A helical minibinder against ribosomal protein uS11

The binder covered a face of beta strands and adjoining loops on uS11, a protein of the bacterial small ribosomal subunit. Nonpolar side chains lay among polar and charged ones on this surface.

Target sequence: MAQARKKKTIRLDRARVHVHSTFNNTIITVTDLTGNAVGWQSGGTAGFTGSRKGTPYAAQLATQAVVRDLKEYGVRSVIVTVDGTGSGRQAVVQTLRSLGIQVEEVRNVTPVSHS

Starting binder, 67 residues: SEEEKREKLRKVKEDVVDVFGEEASPEELARMLEEIEEVFEKYDGREQQLALARALLGWYRRLRRRQ

Backbone model:
Amino acid sequence: MAQARKKKTIRLDRARVHVHSTFNNTIITVTDLTGNAVGWQSGGTAGFTGSRKGTPYAAQLATQAVVRDLKEYGVRSVIVTVDGTGSGRQAVVQTLRSLGIQVEEVRNVTPVSHS
Amino acid sequence: SEEEKREKLRKVKEDVVDVFGEEASPEELARMLEEIEEVFEKYDGREQQLALARALLGWYRRLRRRQ
Repeated sequence: MAQARKKKTIRLDRARVHVHSTFNNTIITVTDLTGNAVGWQSGGTAGFTGSRKGTPYAAQLATQAVVRDLKEYGVRSVIVTVDGTGSGRQAVVQTLRSLGIQVEEVRNVTPVSHS
Repeated sequence: SEEEKREKLRKVKEDVVDVFGEEASPEELARMLEEIEEVFEKYDGREQQLALARALLGWYRRLRRRQ
């Protein structure tokens, strides 16, 4: 056992997944329940460029990487916060579920967007 | 390698512009991009990833606060 230190060998039953999705990209950040950041992924980290970063498929691949981290932490369920109107929003939630992460709640906090 | 690091830096900057460019002012966006550069200068590997996640969360919180 690492020194039971939460930063190196984090064990979380629940985590928060913050999804920011626009027409051009989806960025996913992961925190513990107290709001401390533990990871992030994006359409760019998934290997896409340009407008393809905003596709559901790019979001799916980014979420696969997120799930790898969540499983390493022992996370079984998440609370998802969705921000933005991009098509990747639902792909993140669907991929979390398909890979065995229980989604307890999805909260939409999308701000007023400009054109 | 430094080429890979520079390419990763460019990709992260593009990700930030793609998502925050519509919500942030030009000044805020410039600061975000500079923070990313500083993270890449100071950190590698997992520490860099965590520092980036922390920065992204901080920017989201700042943007939400000023609704």

All contacts and outcomes were computed from predicted structures of the interface, and none was measured. Each variant carried substitutions in the binder and was compared with the reference, the best design up to that point.

Alanine in place of Leu52, aspartate in place of Arg61 and histidine in place of Arg64 were together predicted to be detrimental. In this third helix, Ala52 still met the target's Trp40, but Asp61 lost a hydrogen bond to the backbone of target Gly35. His64 rested on target Val109, giving up a hydrogen bond there and a salt bridge to target Asp83. The lost polar bonds were a plausible cause.

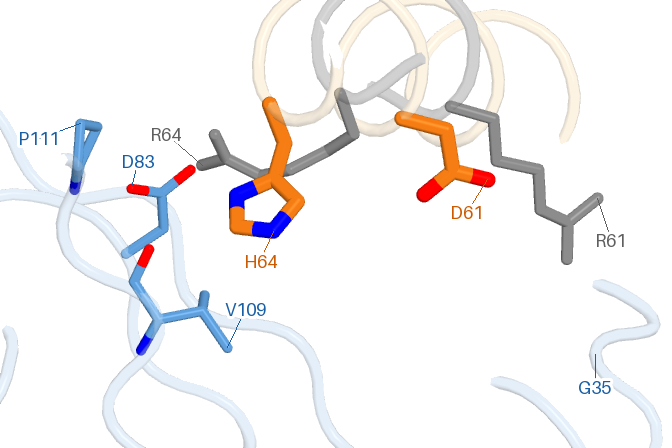
Histidine for Arg64 and aspartate for Arg61 near target Gly35, Asp83 and Val109, with old side chains gray, new ones orange and target residues blue. Only one of the repeated predictions is pictured each time, with dashes for its possible hydrogen bonds; the text goes by what most predictions agree on, which may be fewer bonds.

Leucine in place of Asp18, in the first helix, was in a word neutral for predicted binding. It kept a backbone hydrogen bond to target Thr22 and added packing on target Gly50, perhaps offsetting lost polar bonds to the target's Asn25 and Lys53.

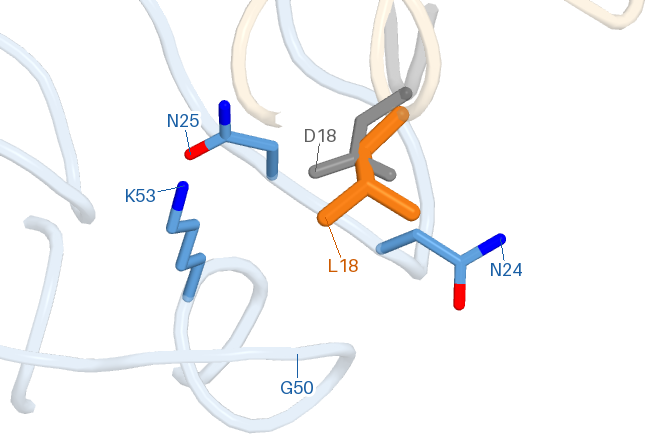
Leucine for Asp18 near target Asn24, Asn25, Gly50 and Lys53.

Grafting methionine in place of Leu50 left the modelled grip about the same. Either side chain reached from the third helix to target Val38, which apparently accepted both nonpolar shapes.

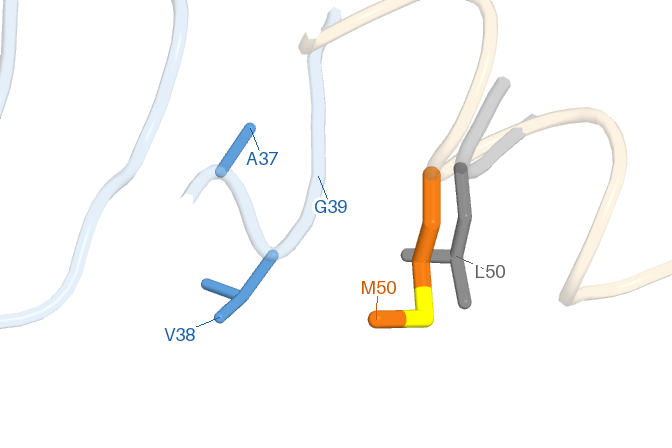
Methionine for Leu50 near target Val38.

With phenylalanine in place of Asp15, the binder was predicted to fall far short of the reference. From the first helix, the aspartate had hydrogen-bonded to the target's Asn25 and Ser42 and paired with its Lys53. A phenyl ring could supply none of these bonds, and the variant could not be placed reliably.

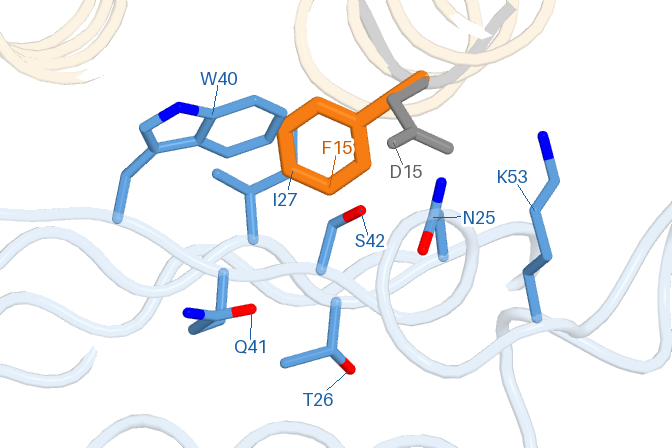
Phenylalanine for Asp15, laid onto the reference pose, near target Asn25, Ser42 and Lys53.

For alanine in place of Asp15, predicted affinity was far lower. Its methyl group lay against target Ile27, which in this setting seemed poor compensation for the aspartate's polar network.

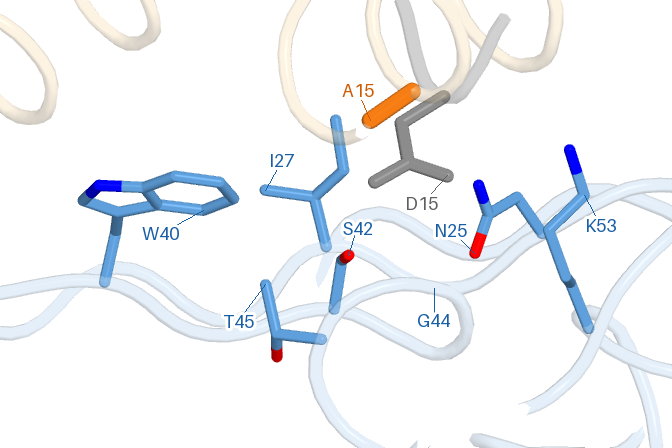
Alanine for Asp15 near target Asn25, Ile27, Ser42 and Lys53.

Leucine in place of Val16 was computed to be inconsequential. The first-helix valine had no steady target partner, and the longer leucine only grazed target Ile27.

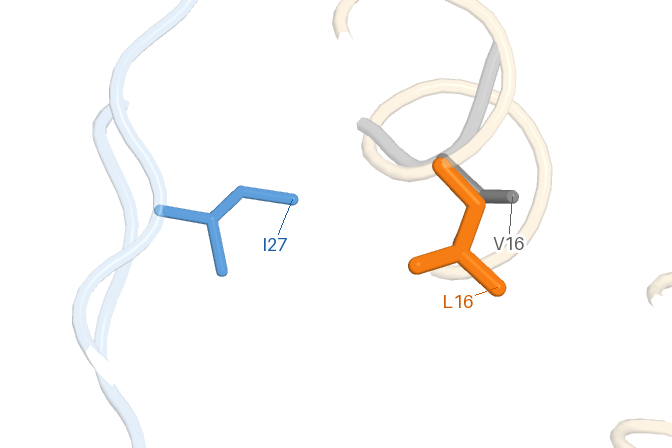
Leucine for Val16 near target Ile27.

For serine in place of Glu14, aspartate in place of Leu52 and phenylalanine in place of Tyr60, the prediction was, in short, far worse. The original residues had formed a salt bridge to target Lys53 and packed against target Trp40 and His20, respectively. No dependable pose emerged. A carboxylate beside the target's tryptophan may have been costly, but its effect was not isolated.

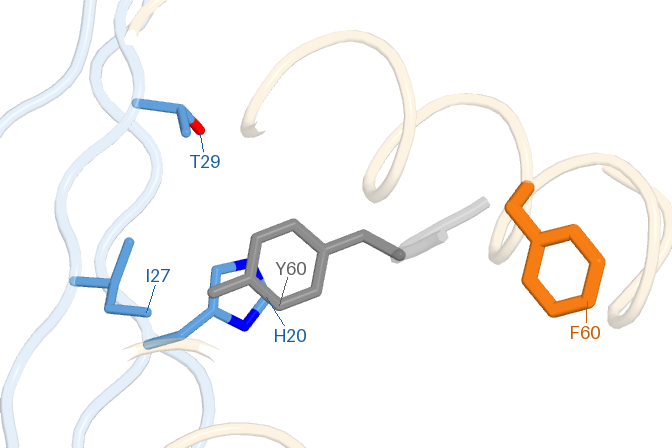
Phenylalanine for Tyr60, laid onto the reference pose, near target His20, Ile27 and Thr29.

Introducing valine in place of Leu56 loosened the predicted grip. The third-helix leucine had nestled against the target's Ile27, Thr29 and Trp40. Valine merely brushed target His20, Ile27 and Thr29, and was probably too short to fill the space.

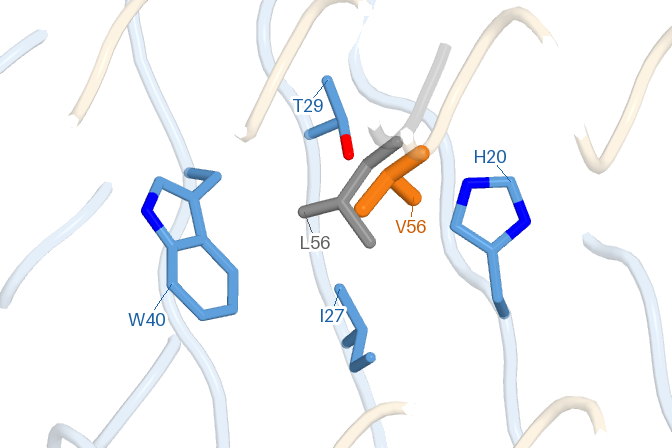
Valine for Leu56 near target His20, Ile27, Thr29 and Trp40.

With glutamine in place of Asp15, tyrosine in place of Asp18 and asparagine in place of Glu23, the binder was expected to underperform the reference by a wide margin. Its placement was uncertain. Glu23 had lacked a steady contact, but both aspartates had paired with target Lys53, so losing their charges was a likely contributor.

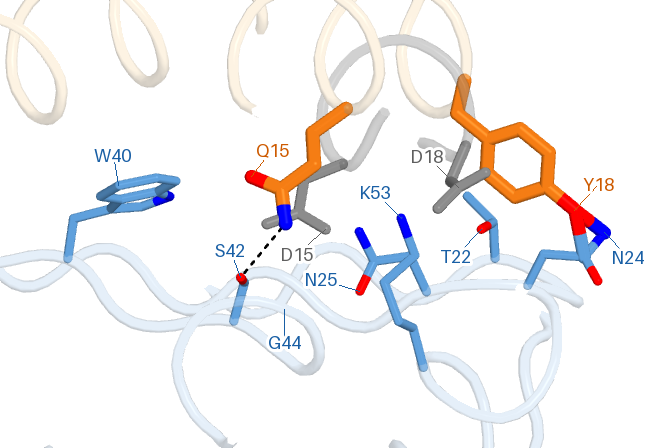
Glutamine for Asp15 and tyrosine for Asp18 near target Asn25, Ser42 and Lys53.

Isoleucine in place of Asp15 gave a much lower computed affinity. No trustworthy pose was found. Like phenylalanine and alanine, this side chain could not reproduce the aspartate's bonds, on which the starting design seemed to rely.

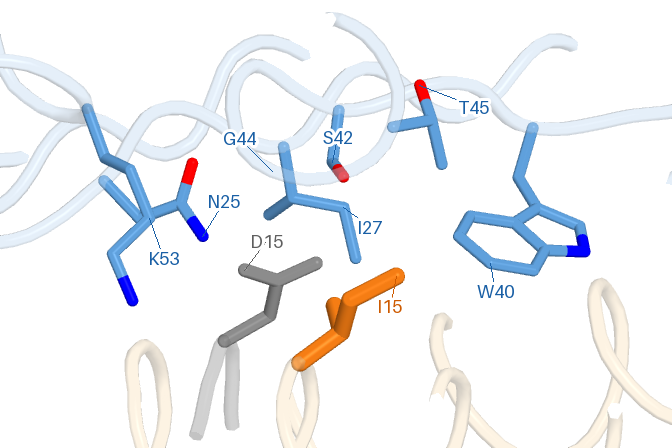
Isoleucine for Asp15 near target Asn25, Ile27, Ser42 and Lys53.

Alanine in place of Asp15, asparagine in place of Gln49 and isoleucine in place of Leu56 were predicted to be strongly detrimental. Ala15 again traded polar bonds for packing on target Ile27. Asn49 only skimmed target Trp40, and Ile56 lost contact with that ring. A new hydrogen bond from binder Lys11 to the backbone of target Gly44 apparently did not make up the difference.

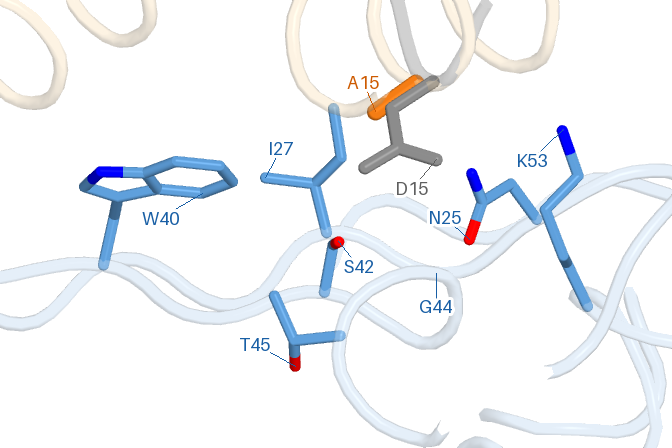
Alanine for Asp15 near target Ile27, Trp40 and Gly44.

For alanine in place of Val12, glycine in place of Ala53 and valine in place of Leu56, the computed result was, put briefly, much worse. All three original residues had leaned on target Trp40. Shortening them presumably hollowed out the packing around the ring, though the pose was too uncertain to show it.

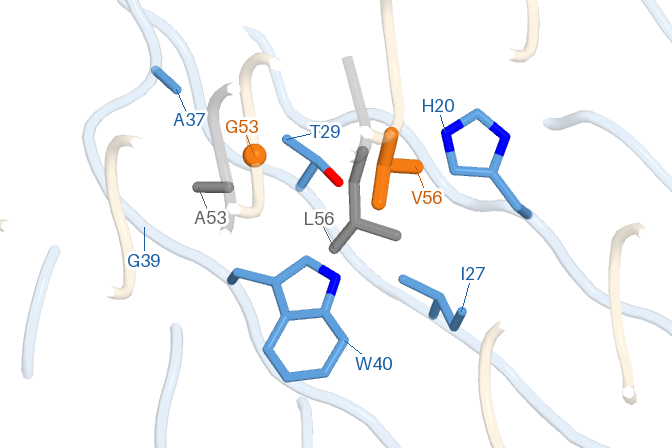
Valine for Leu56 and glycine for Ala53 near target Ile27, Gly39 and Trp40.

Grafting in alanine in place of Asp15, tryptophan in place of Tyr60 and glutamate in place of Arg61 weakened the modelled hold. Trp60 kept the packing on target His20, hydrogen-bonded to it and to target Asp83, and reached target Val109. Against these gains, the binder lost the bonds of Asp15 and Arg61 and the salt bridge of Arg64. The setback was smaller than with Ala15 alone, hinting that the larger ring helped.

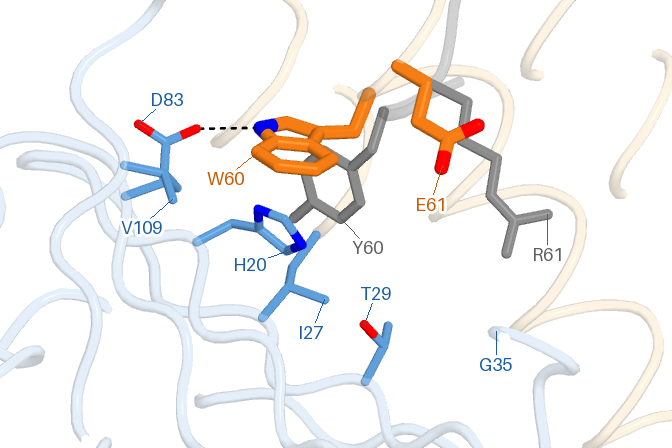
Tryptophan for Tyr60 and glutamate for Arg61 near target His20, Gly35 and Asp83.

With arginine in place of Glu23, the binder was predicted to outbind the reference. Where the first-helix glutamate had no steady contact, arginine formed a salt bridge to target Asp83, while binder Arg64 lost its own. The gain may therefore have reflected a better charge balance near that carboxylate. This variant became the reference.

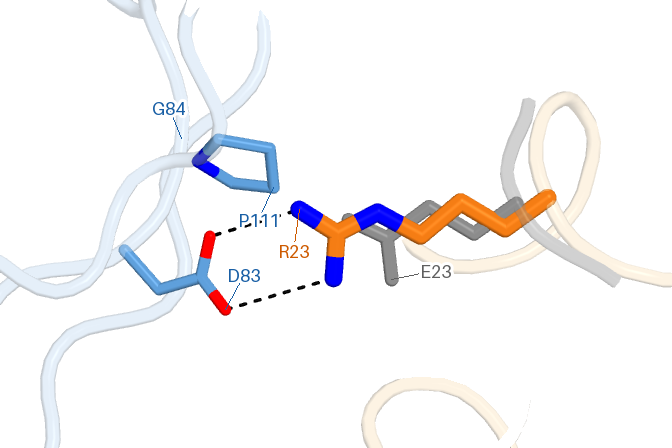
Arginine for Glu23 near target Asp83, Gly84 and Pro111.

For alanine in place of both Asp15 and Val17, with isoleucine in place of Leu56, predicted affinity was higher. Ala15 exchanged its predecessor's polar bonds for packing on target Ile27, and position 17 still had no steady partner. Position 56 shifted from target Ile27 to Thr29 while keeping target Trp40, where binder Gln49 gained packing and a hydrogen bond to the backbone. Ala15 and Ile56 had fared badly alongside Asn49, so the surrounding sequence seemed to matter, but the contacts did not fully explain the reversal. All three substitutions were carried forward.

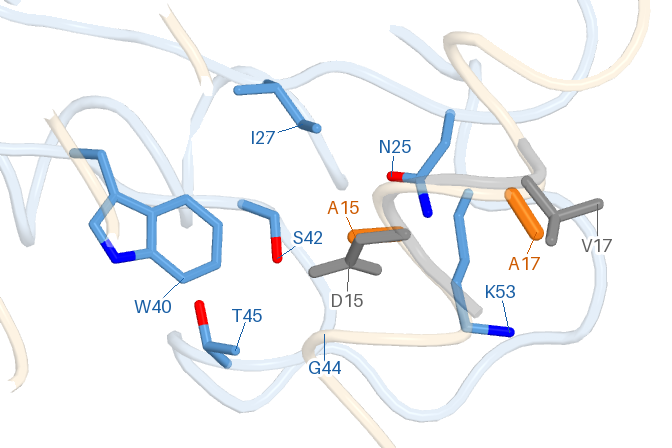
Alanines for Asp15 and Val17, with target Asn25, Ile27, Trp40 and Lys53.

Aspartate in place of Glu14, tyrosine in place of Val19 and lysine in place of Arg46 were computed to be highly detrimental. Glu14 and Arg46 had formed salt bridges to target Lys53 and Glu72, while Val19 had fitted among the target's His20, Asn25, Thr26 and Ile27. Tyrosine may have overfilled that site, but there was no reliable pose to confirm this.

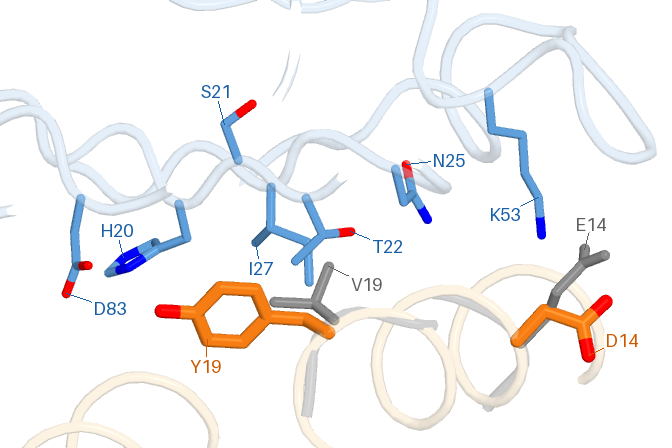
Tyrosine for Val19 and aspartate for Glu14 near target His20, Ile27 and Lys53.

Aspartate in place of Glu14 alone was, in a word, worse for predicted binding. With the same charge but one methylene fewer, it scarcely reached target Lys53, although binder Asp18 regained a salt bridge there. Length seemed to matter, and the milder loss suggested that Tyr19, Lys46 or both had added to the preceding one.

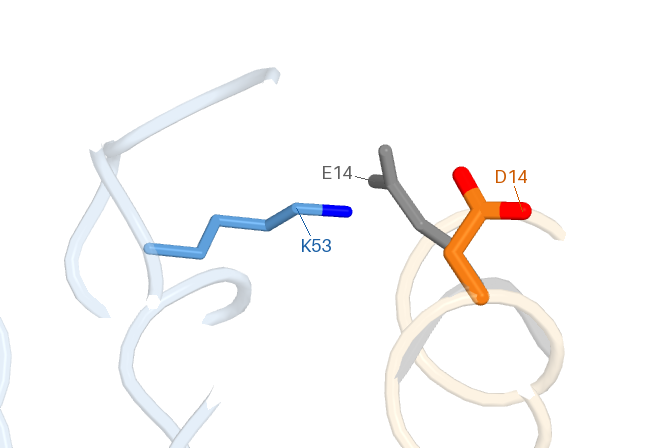
Aspartate for Glu14 near target Lys53.

Introducing threonine in place of Ala53, asparagine in place of Arg54 and arginine in place of Gln67 greatly loosened the predicted grip. Thr53 hydrogen-bonded to the backbone of target Gly39 and Trp40, where alanine had simply packed. However, Asn54 kept only a faint contact with target Ala37, terminal Arg67 left target Pro111, and binder Arg64 lost its bonds to target Asp83 and Val109. The bulkier threonine may have displaced the helix, though it was not tested alone.

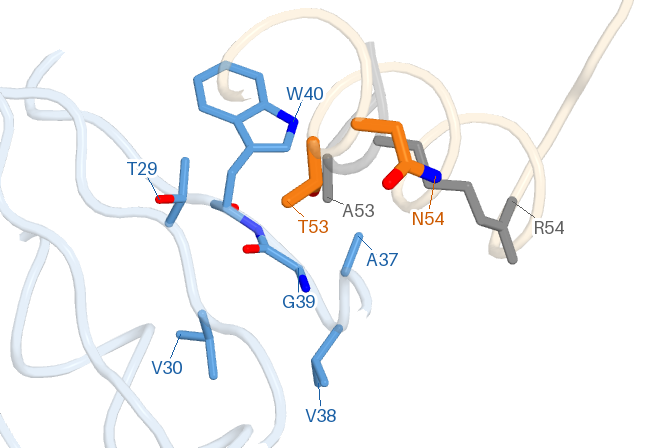
Threonine for Ala53 and asparagine for Arg54 near target Ala37, Gly39 and Trp40.

The best design overall carried Ala15, Ala17, Arg23 and Ile56. It was predicted to bind far better than the start, and its interface was modelled with confidence.

Final sequence: SEEEKREKLRKVKEAVADVFGERASPEELARMLEEIEEVFEKYDGREQQLALARAILGWYRRLRRRQ

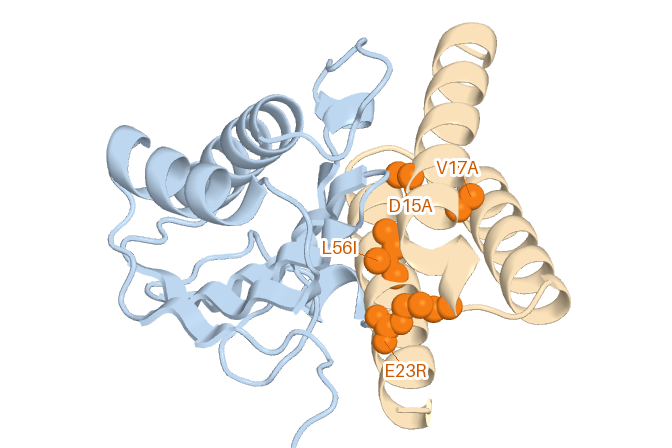
The final complex, with the target pale blue, the binder pale orange and side chains that differ from the start as orange spheres.

The predictions favored a nonpolar center around target Trp40, formed by binder Val12, Leu52, a small Ala53 and leucine or, in the final setting, isoleucine at 56. Nearby, they retained the binder's compact Val19 and an aromatic ring at 60 against target His20. At the rim they favored a long acidic side chain at binder position 14 for target Lys53, and arginines at 23, 61 and 64, although in the final model Arg64 held target Asp83 and Arg23 had no steady contact.

Binder positions 16, 18 and 50 tolerated the nonpolar substitutions tried singly. The predictions argued against shortening residues 14 or 56 and, less certainly, against charge at 52 or added bulk at 19 or 53. Position 15 preferred aspartate in the starting design, and alanine there succeeded only in the company of Ala17, Arg23 and Ile56.